The surface that this binder covered took in the end of a helix, the neighbouring strands, and a loop with a phenylalanine in it. It belonged to a bacterial DUF234 domain-containing protein, and the binder was a helical miniprotein of 89 residues. Every structure and outcome here came from a model's prediction, not from an experiment.

The target sequence was: MPPLGRTEDLARQWCFEHASRDTLGGVASTVRPTELPCREHRRGHELDVVVTETTSFAADRITAIGEAKSTEAPVDVPELERLEHLRGLLPAGKVGALPKLILFARSGFSAALVRLAGRRPDVELVHLGRLYGGD

The starting binder was: SAREYLEAVERFLDRLESDPEYKRLSKLRYPTRQVELLRSMVAEAGTREQLKKLFRVFEKFADTLRDRYGLDVSKFGDEEVVEAYRRAV

Modelled complex:
């Protein structure tokens, strides 16, 4: 069986190699996981995908964050709400424009989430089939 | 001098962009963006700290070209860039 983090590894690789500037809000110079501090729980929240773009001589900036889900259930609105919360925890000095929110799923997405993402230019949904065919 | 270093970077990029192996990669977002970024940095760089950041971006790109994409960066003059950087910074 593949290791537990295999879906997130594929998501990061896809971001680095294939994702469009529109999907990422920029061009990926690095793609890595991170842990964000949360005062409410006195421990960090894990974040699977952090996309950073190097600019000429300004500070590097986070352009997108994402979560990769390997569960059998379709990814739904609460997962987006969690990712939205994590976006709010990003250090203000490391964001310029509003970072994109990306959900990667093996099992697909609920109809409610698909409809919501269609109205939100800052939200991207990436199905496993799209990982092989690009954005 | 700083000029010699910046010119060495531009020669590297020119040789790279002419390379048939690289042309297969030019549909990928990262290599194309990094060439654009490095050319922009060459046009803007003036301070020692800027020359150092440019070199870090160059090194990462050259390493990625070699390690991830299998290109022989020596034929584009990566050592020429390193030498010119050492003289300039």
């Amino acid at each position: 069986m593949p290791p537990l983090g295999r879906t997130e590894d594929l998501a990061r690789q896809w971001c680095f190699e294939h994702a469009s500037r529109d999907t990422l809000g920029g061009v990926a110079s690095t793609v890595r996981p991170t842990e964000l501090p949360c005062r409410e729980h006195r421990r960090g929240h894990e974040l699977d995908v952090v996309v950073t773009e190097t600019t000429s001589f300004a500070a590097d900036r986070i352009t997108a964050i994402g979560e990769a889900k390997s569960t059998e259930a379709p990814v739904d609105v609460p997962e987006l709400e969690r990712l939205e919360h994590l976006r709010g925890l990003l250090p203000a000095g490391k964001v310029g424009a509003l970072p994109k929110l990306i959900l990667f799923a093996r099992s697909g997405f609920s109809a409610a989430l698909v409809r919501l993402a269609g109205r939100r230019p800052d939200v991207e949904l990436v199905h496993l089939g799209r990982l092989y065919g690009g954005d | 001098s700083a000029r010699e270093y910046l010119e060495a970077v531009e020669r590297f990029l020119d040789r790279l962009e002419s390379d048939p192996e690289y042309k297969r990669l030019s549909k990928l977002r990262y290599p194309t963006r990094q060439v654009e970024l490095l050319r922009s940095m060459v046009a803007e760089a003036g301070t020692r700290e800027q020359l150092k950041k440019l070199f870090r971006v160059f090194e990462k790109f050259a390493d990625t070209l070699r390690d991830r994409y299998g290109l022989d960066v020596s034929k584009f003059g990566d050592e020429e860039v390193v030498e010119a950087y050492r003289r300039a910074v």

Each variant was made from the best design so far, which I'll call the template, and compared with it. Mutations were always in the binder. At the outset, the model could not place the binder on the target with confidence.

We began with E36D and L37M in the third helix, where neither old residue had a contact we could trust. The predicted strength of binding shrank. The placement stayed uncertain, so there were no contacts to explain why.

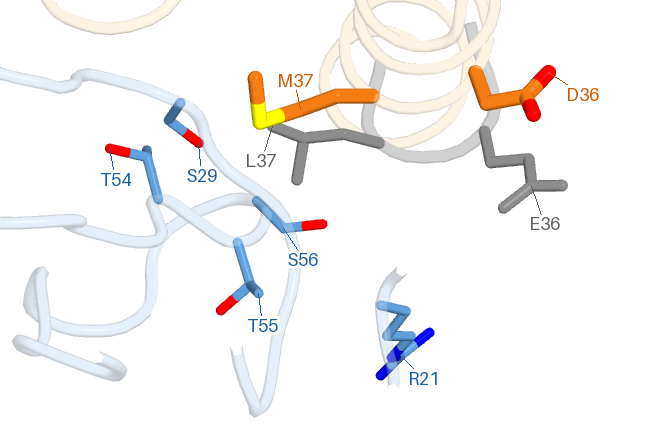
E36D and L37M near the target's Arg21, Thr54 and Thr55, with old side chains gray, new ones orange and target residues blue. The close-ups each come from a single predicted structure, whose polar contacts are dashed; the discussion ignores those that don't recur across predictions.

Next came A45I in a loop and Y69K in the fourth helix, again with no reliable contacts beforehand. This sequence was predicted to bind more loosely. It too lacked a settled position, and neither mutation could be singled out.

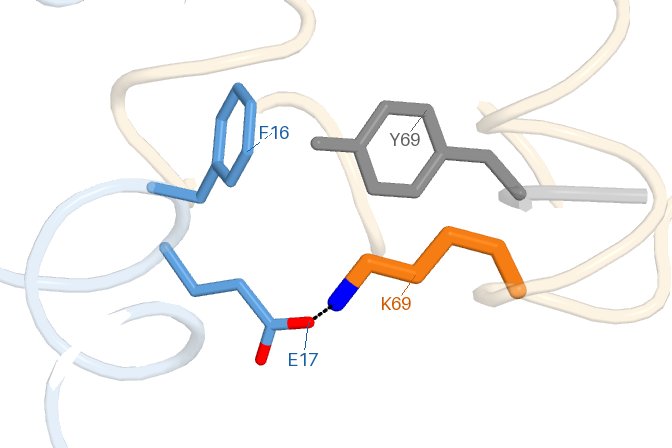
Y69K beside the target's Phe16 and Glu17.

R33G removed a long, positive side chain from the third helix, one with no established partner. The modelled engagement with the target intensified. The binder now docked confidently, with Gly33 just grazing the target's Val27. So light a contact suggested that the gain came from removing an obstacle, whether bulk or charge. This variant became the template.

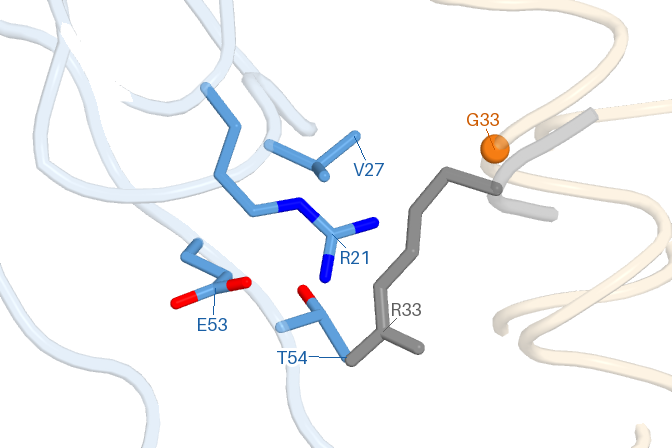
R33G near the target's Arg21, Val27 and Glu53.

Then we had R29G with S40D. Arg29 lay against the target's Glu17 and His18, with a backbone-to-backbone hydrogen bond to Glu17, and Ser40 hydrogen-bonded to the target's Ser56. Together the mutations greatly weakened predicted binding. The docking became unreliable. Glycine may have cost packing and loosened the backbone, or aspartate may have brought an unwelcome charge.

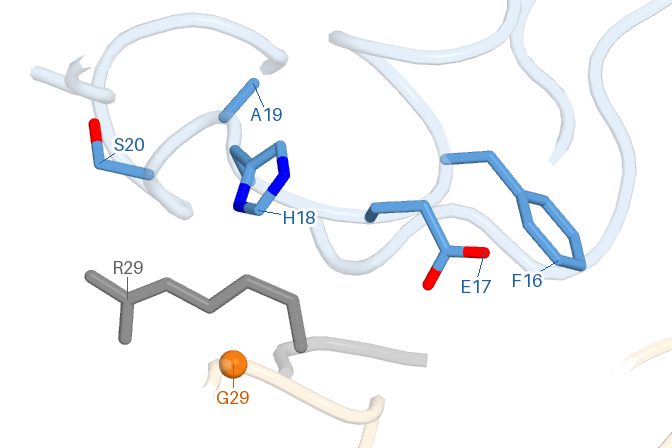
R29G, laid onto the template's pose, by the target's Glu17 and His18.

Q34K came with K53R. Gln34 only brushed the target's Ser29, whereas Lys53 hydrogen-bonded to the backbone of the target's Thr55, Ser56 and Ala58, rested on Phe57 and formed a salt bridge with Asp60. Against the template, this binder showed a loss of computed affinity. No trustworthy complex emerged, and the pair alone could not tell us which change mattered.

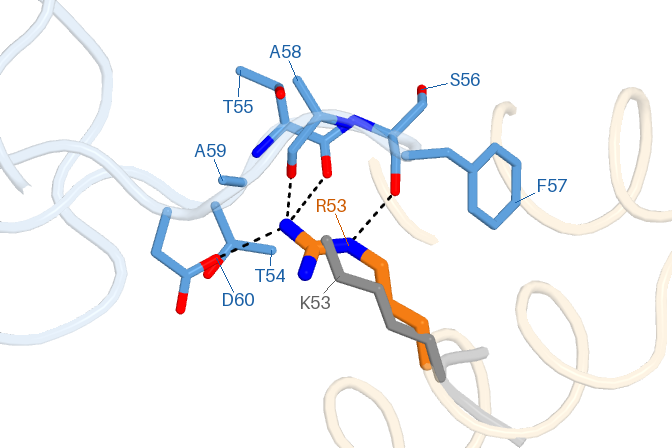
K53R at the target's loop from Thr54 to Asp60.

Q34Y and E44N changed that same lightly touching glutamine and a glutamate that leaned on the target's Phe57. The variant lost a great deal of predicted affinity. Its position was now uncertain. Tyrosine might have crowded the interface, or the shorter asparagine might have missed the ring.

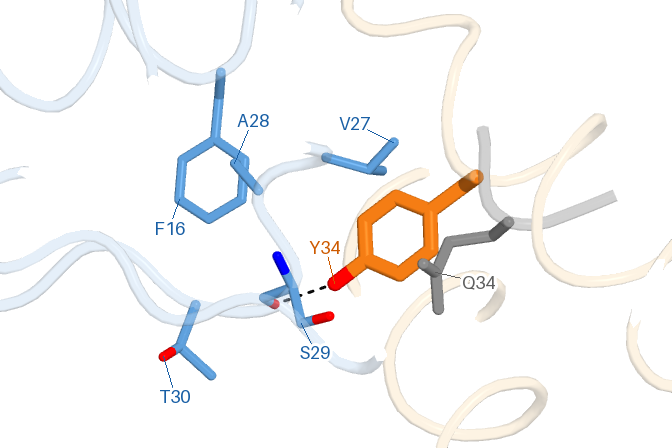
Q34Y near the target's Val27 and Ser29.

K53R was then tried alone, at the lysine that held the target's loop backbone and Asp60. The computed strength of binding fell. The confident docking went too, although the charge was preserved. Probably lysine's compact ammonium tip fitted among the backbone oxygens in a way that arginine's broad, flat group could not.

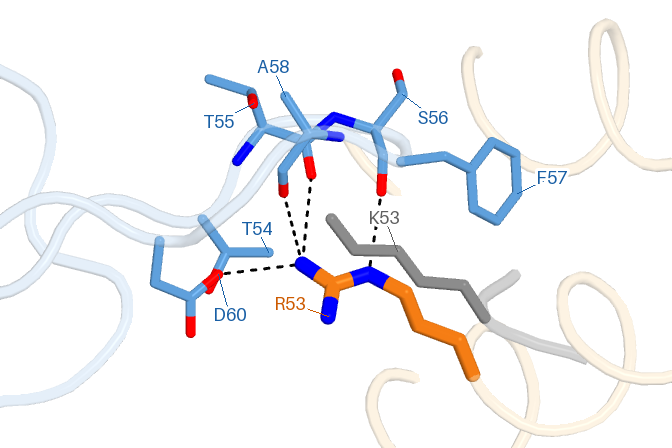
K53R among the target's Thr55, Ser56, Ala58 and Asp60.

L28I altered a loop leucine that rested against the target's Glu17. The sequence containing it was predicted to bind far more loosely. The model no longer settled on a placement. Isoleucine has the same atoms but branches nearer the backbone, which may have disturbed the loop just before the binder's Arg29.

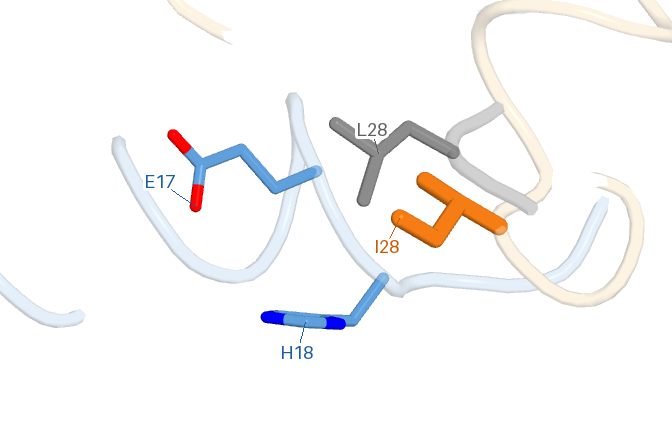
L28I next to the target's Glu17 and His18.

M41N replaced a methionine lying against the target's Ser56 and Phe57. In the model, engagement with the target faded. No dependable contacts remained to inspect, but a polar amide may have been a poor neighbour for the phenyl ring.

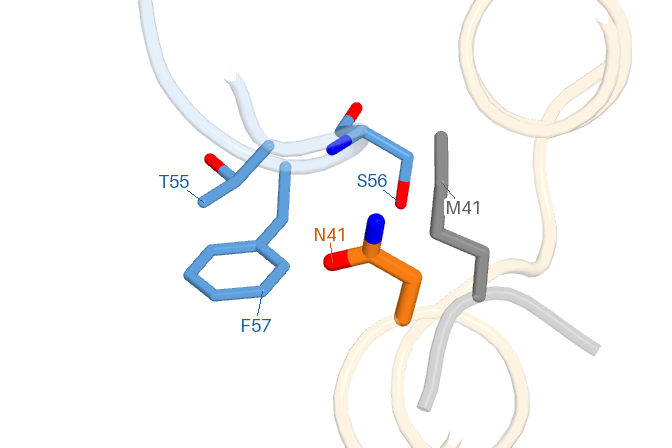
M41N facing the target's Ser56 and Phe57.

Y69K returned by itself, now replacing a tyrosine that both hydrogen-bonded to the target's Glu17 and lay against it. The mutation weakened predicted binding. The docking became doubtful, suggesting that an opposite charge was not enough to replace the tyrosine.

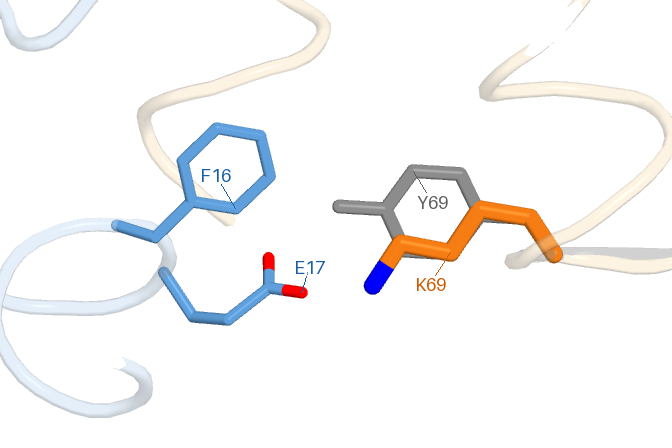
Y69K, laid onto the template's pose, by the target's Phe16 and Glu17.

Y69M put a flexible, nonpolar chain in place of that same partner of Glu17. Compared with the template, it showed a large loss of modelled affinity. It had no reliable position either. Methionine offered packing but no hydroxyl, so the hydrogen bond may have mattered.

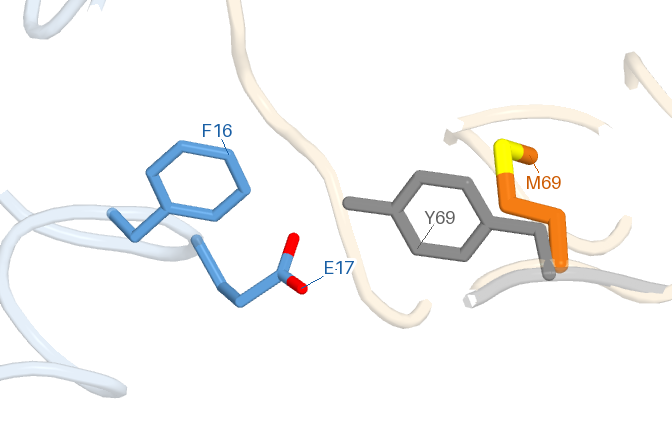
Y69M, laid onto the template's pose, by the target's Phe16 and Glu17.

L37K changed a third-helix leucine nestled against the target's Thr54 and Thr55. This variant lost much of its predicted affinity. The complex became uncertain, plausibly because burying a charge there meant stripping away its water.

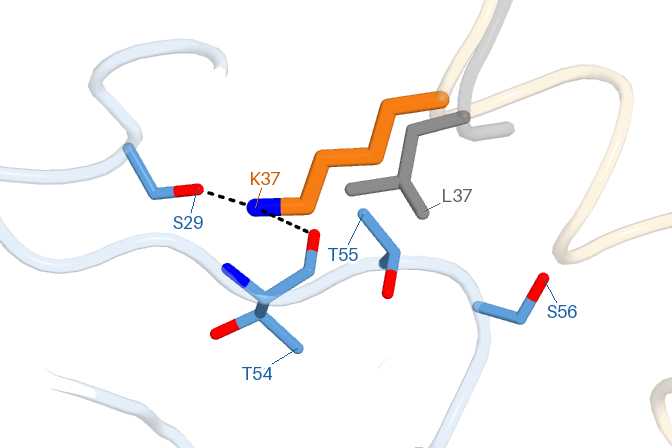
L37K near the target's Thr54 and Thr55.

E44D and Y69H shortened the binder's contacts with the target's Phe57 and Glu17, respectively. The predicted strength of binding dropped sharply. The model lost confidence in the arrangement, and either side chain might have fallen short of its partner.

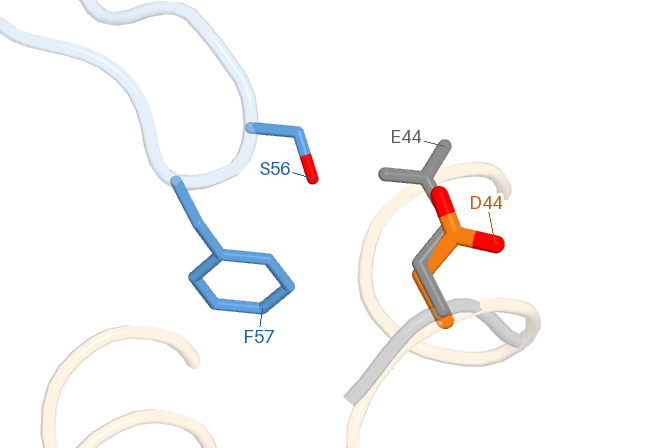
E44D beside the target's Ser56 and Phe57.

Y69R offered the target's Glu17 an arginine instead of the tyrosine's ring and hydroxyl. This sequence was expected to bind much more loosely. It found no secure placement. Arginine can donate hydrogen bonds, so the tyrosine's shape probably counted as well.

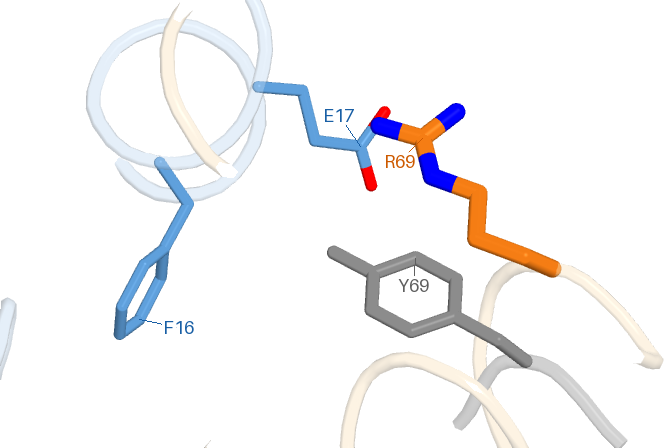
Y69R near the target's Phe16 and Glu17.

R68Q was combined with Y69K. Arg68 lay on the target's Phe16 and formed a salt bridge with Glu17, the tyrosine's partner. Modelled engagement faded severely. Again the docking was unresolved. The drop exceeded that for Y69K alone, hinting that Arg68 made its own contribution.

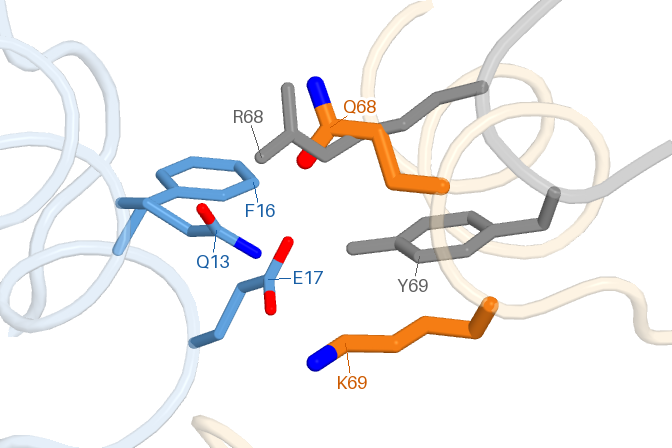
R68Q and Y69K by the target's Gln13, Phe16 and Glu17.

Y30W enlarged a ring that rested on the target's Phe16 and Ser29, while K53T shortened the lysine reaching into the target's loop. The pair greatly weakened computed binding. No firm placement survived. Threonine presumably could not reach the lysine's partners, though the tryptophan may also have been to blame.

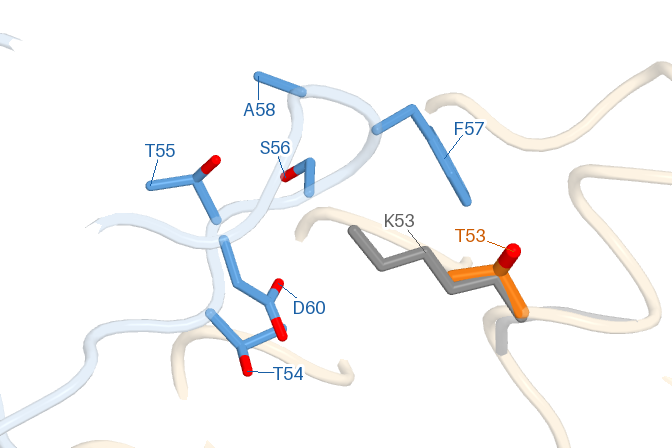
K53T, laid onto the template's pose, at the target's loop from Thr54 to Asp60.

L37Q came with K60E. Leu37 sat against the target's Thr54 and Thr55, and Lys60 hydrogen-bonded to the backbone of the target's Ser29. Relative to the template, predicted affinity fell steeply. The binder could not be placed reliably. A polar group at 37 and a reversed charge at 60 were both plausible causes.

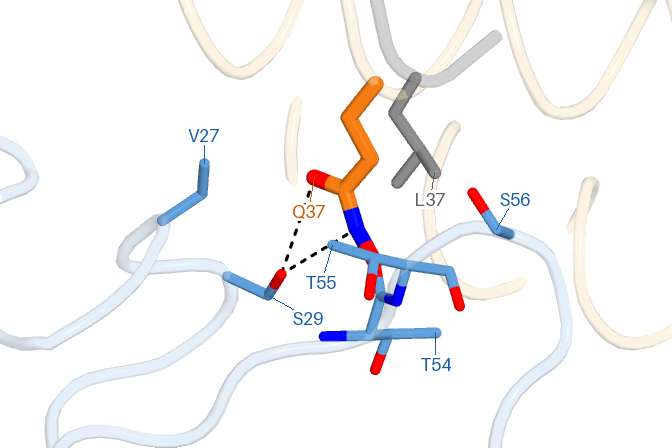
L37Q near the target's Val27, Thr54 and Thr55.

M41G removed the side chain that lay against the target's Ser56 and Phe57. The variant gained a great deal of predicted affinity. Gly41 only skimmed those residues, but other contacts shifted. The binder's Gln34 gained a hydrogen bond to Ser29, its Leu37 traded Thr54 for Val27, and its Ser40 gave up the bond to Ser56 and settled against Phe57, which the binder's Ala45 no longer touched. I inferred that the extra room let the helix seat better, something asparagine had not achieved. This became the template.

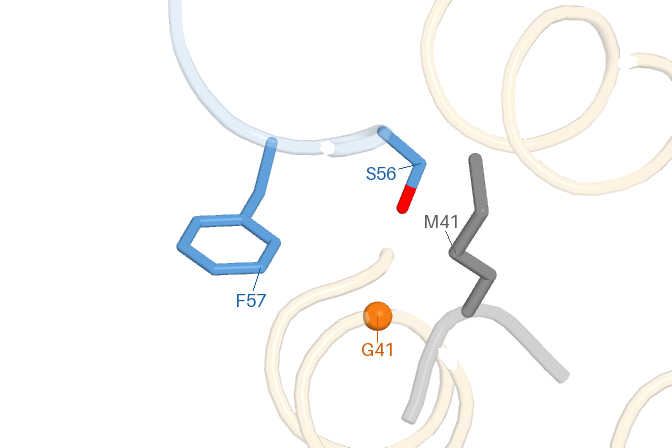
M41G opposite the target's Ser56 and Phe57.

Y22F and S40A each removed a hydroxyl. Tyr22, in the second helix, had no consistent contact with the target, and Ser40 rested on the target's Phe57. The predicted strength of binding grew. Ala40 kept that contact, while Phe22 still had no regular partner. A methyl group probably suited the ring better, but the two mutations were never separated. Both were carried forward.

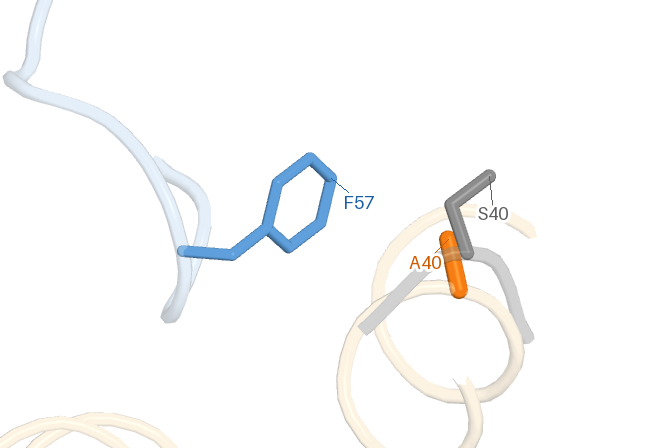
S40A against the target's Phe57.

That last variant was the best overall. It carried Y22F, R33G, S40A and M41G, docked confidently, and was predicted to bind far better than the starting design.

Its sequence was: SAREYLEAVERFLDRLESDPEFKRLSKLRYPTGQVELLRAGVAEAGTREQLKKLFRVFEKFADTLRDRYGLDVSKFGDEEVVEAYRRAV

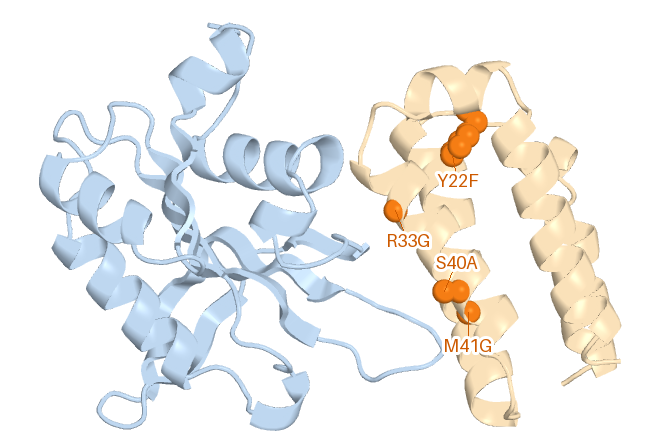
The final complex, with the target pale blue, the binder pale orange, and side chains that differ from the start as orange spheres.

So what did this target want? Around its Phe16 and Glu17, the predictions favored leucine at binder position 28, arginine at 68, and a tyrosine at 69 that supplied both packing and a hydrogen bond. Beside them, the binder's Arg29 and Tyr30 paired their backbones with the target's and packed against it.

At the target's loop, they favored lysine at 53, bonding to the backbone and to Asp60, and a nonpolar leucine at 37, against Val27 and Thr55. The binder's Ala40 and Glu44 met Phe57, and its Leu54 met Ser56. Its Gln34 bonded to Ser29 and its Glu36 paired with Arg21, while its Lys60 ended up near the like charge of the target's Arg32.

Above all, the predictions favored room along the third helix, with glycine at 33 and 41. They argued against bulk at those two positions, against a charge at 37, and against even similar-looking replacements at 28 and 53.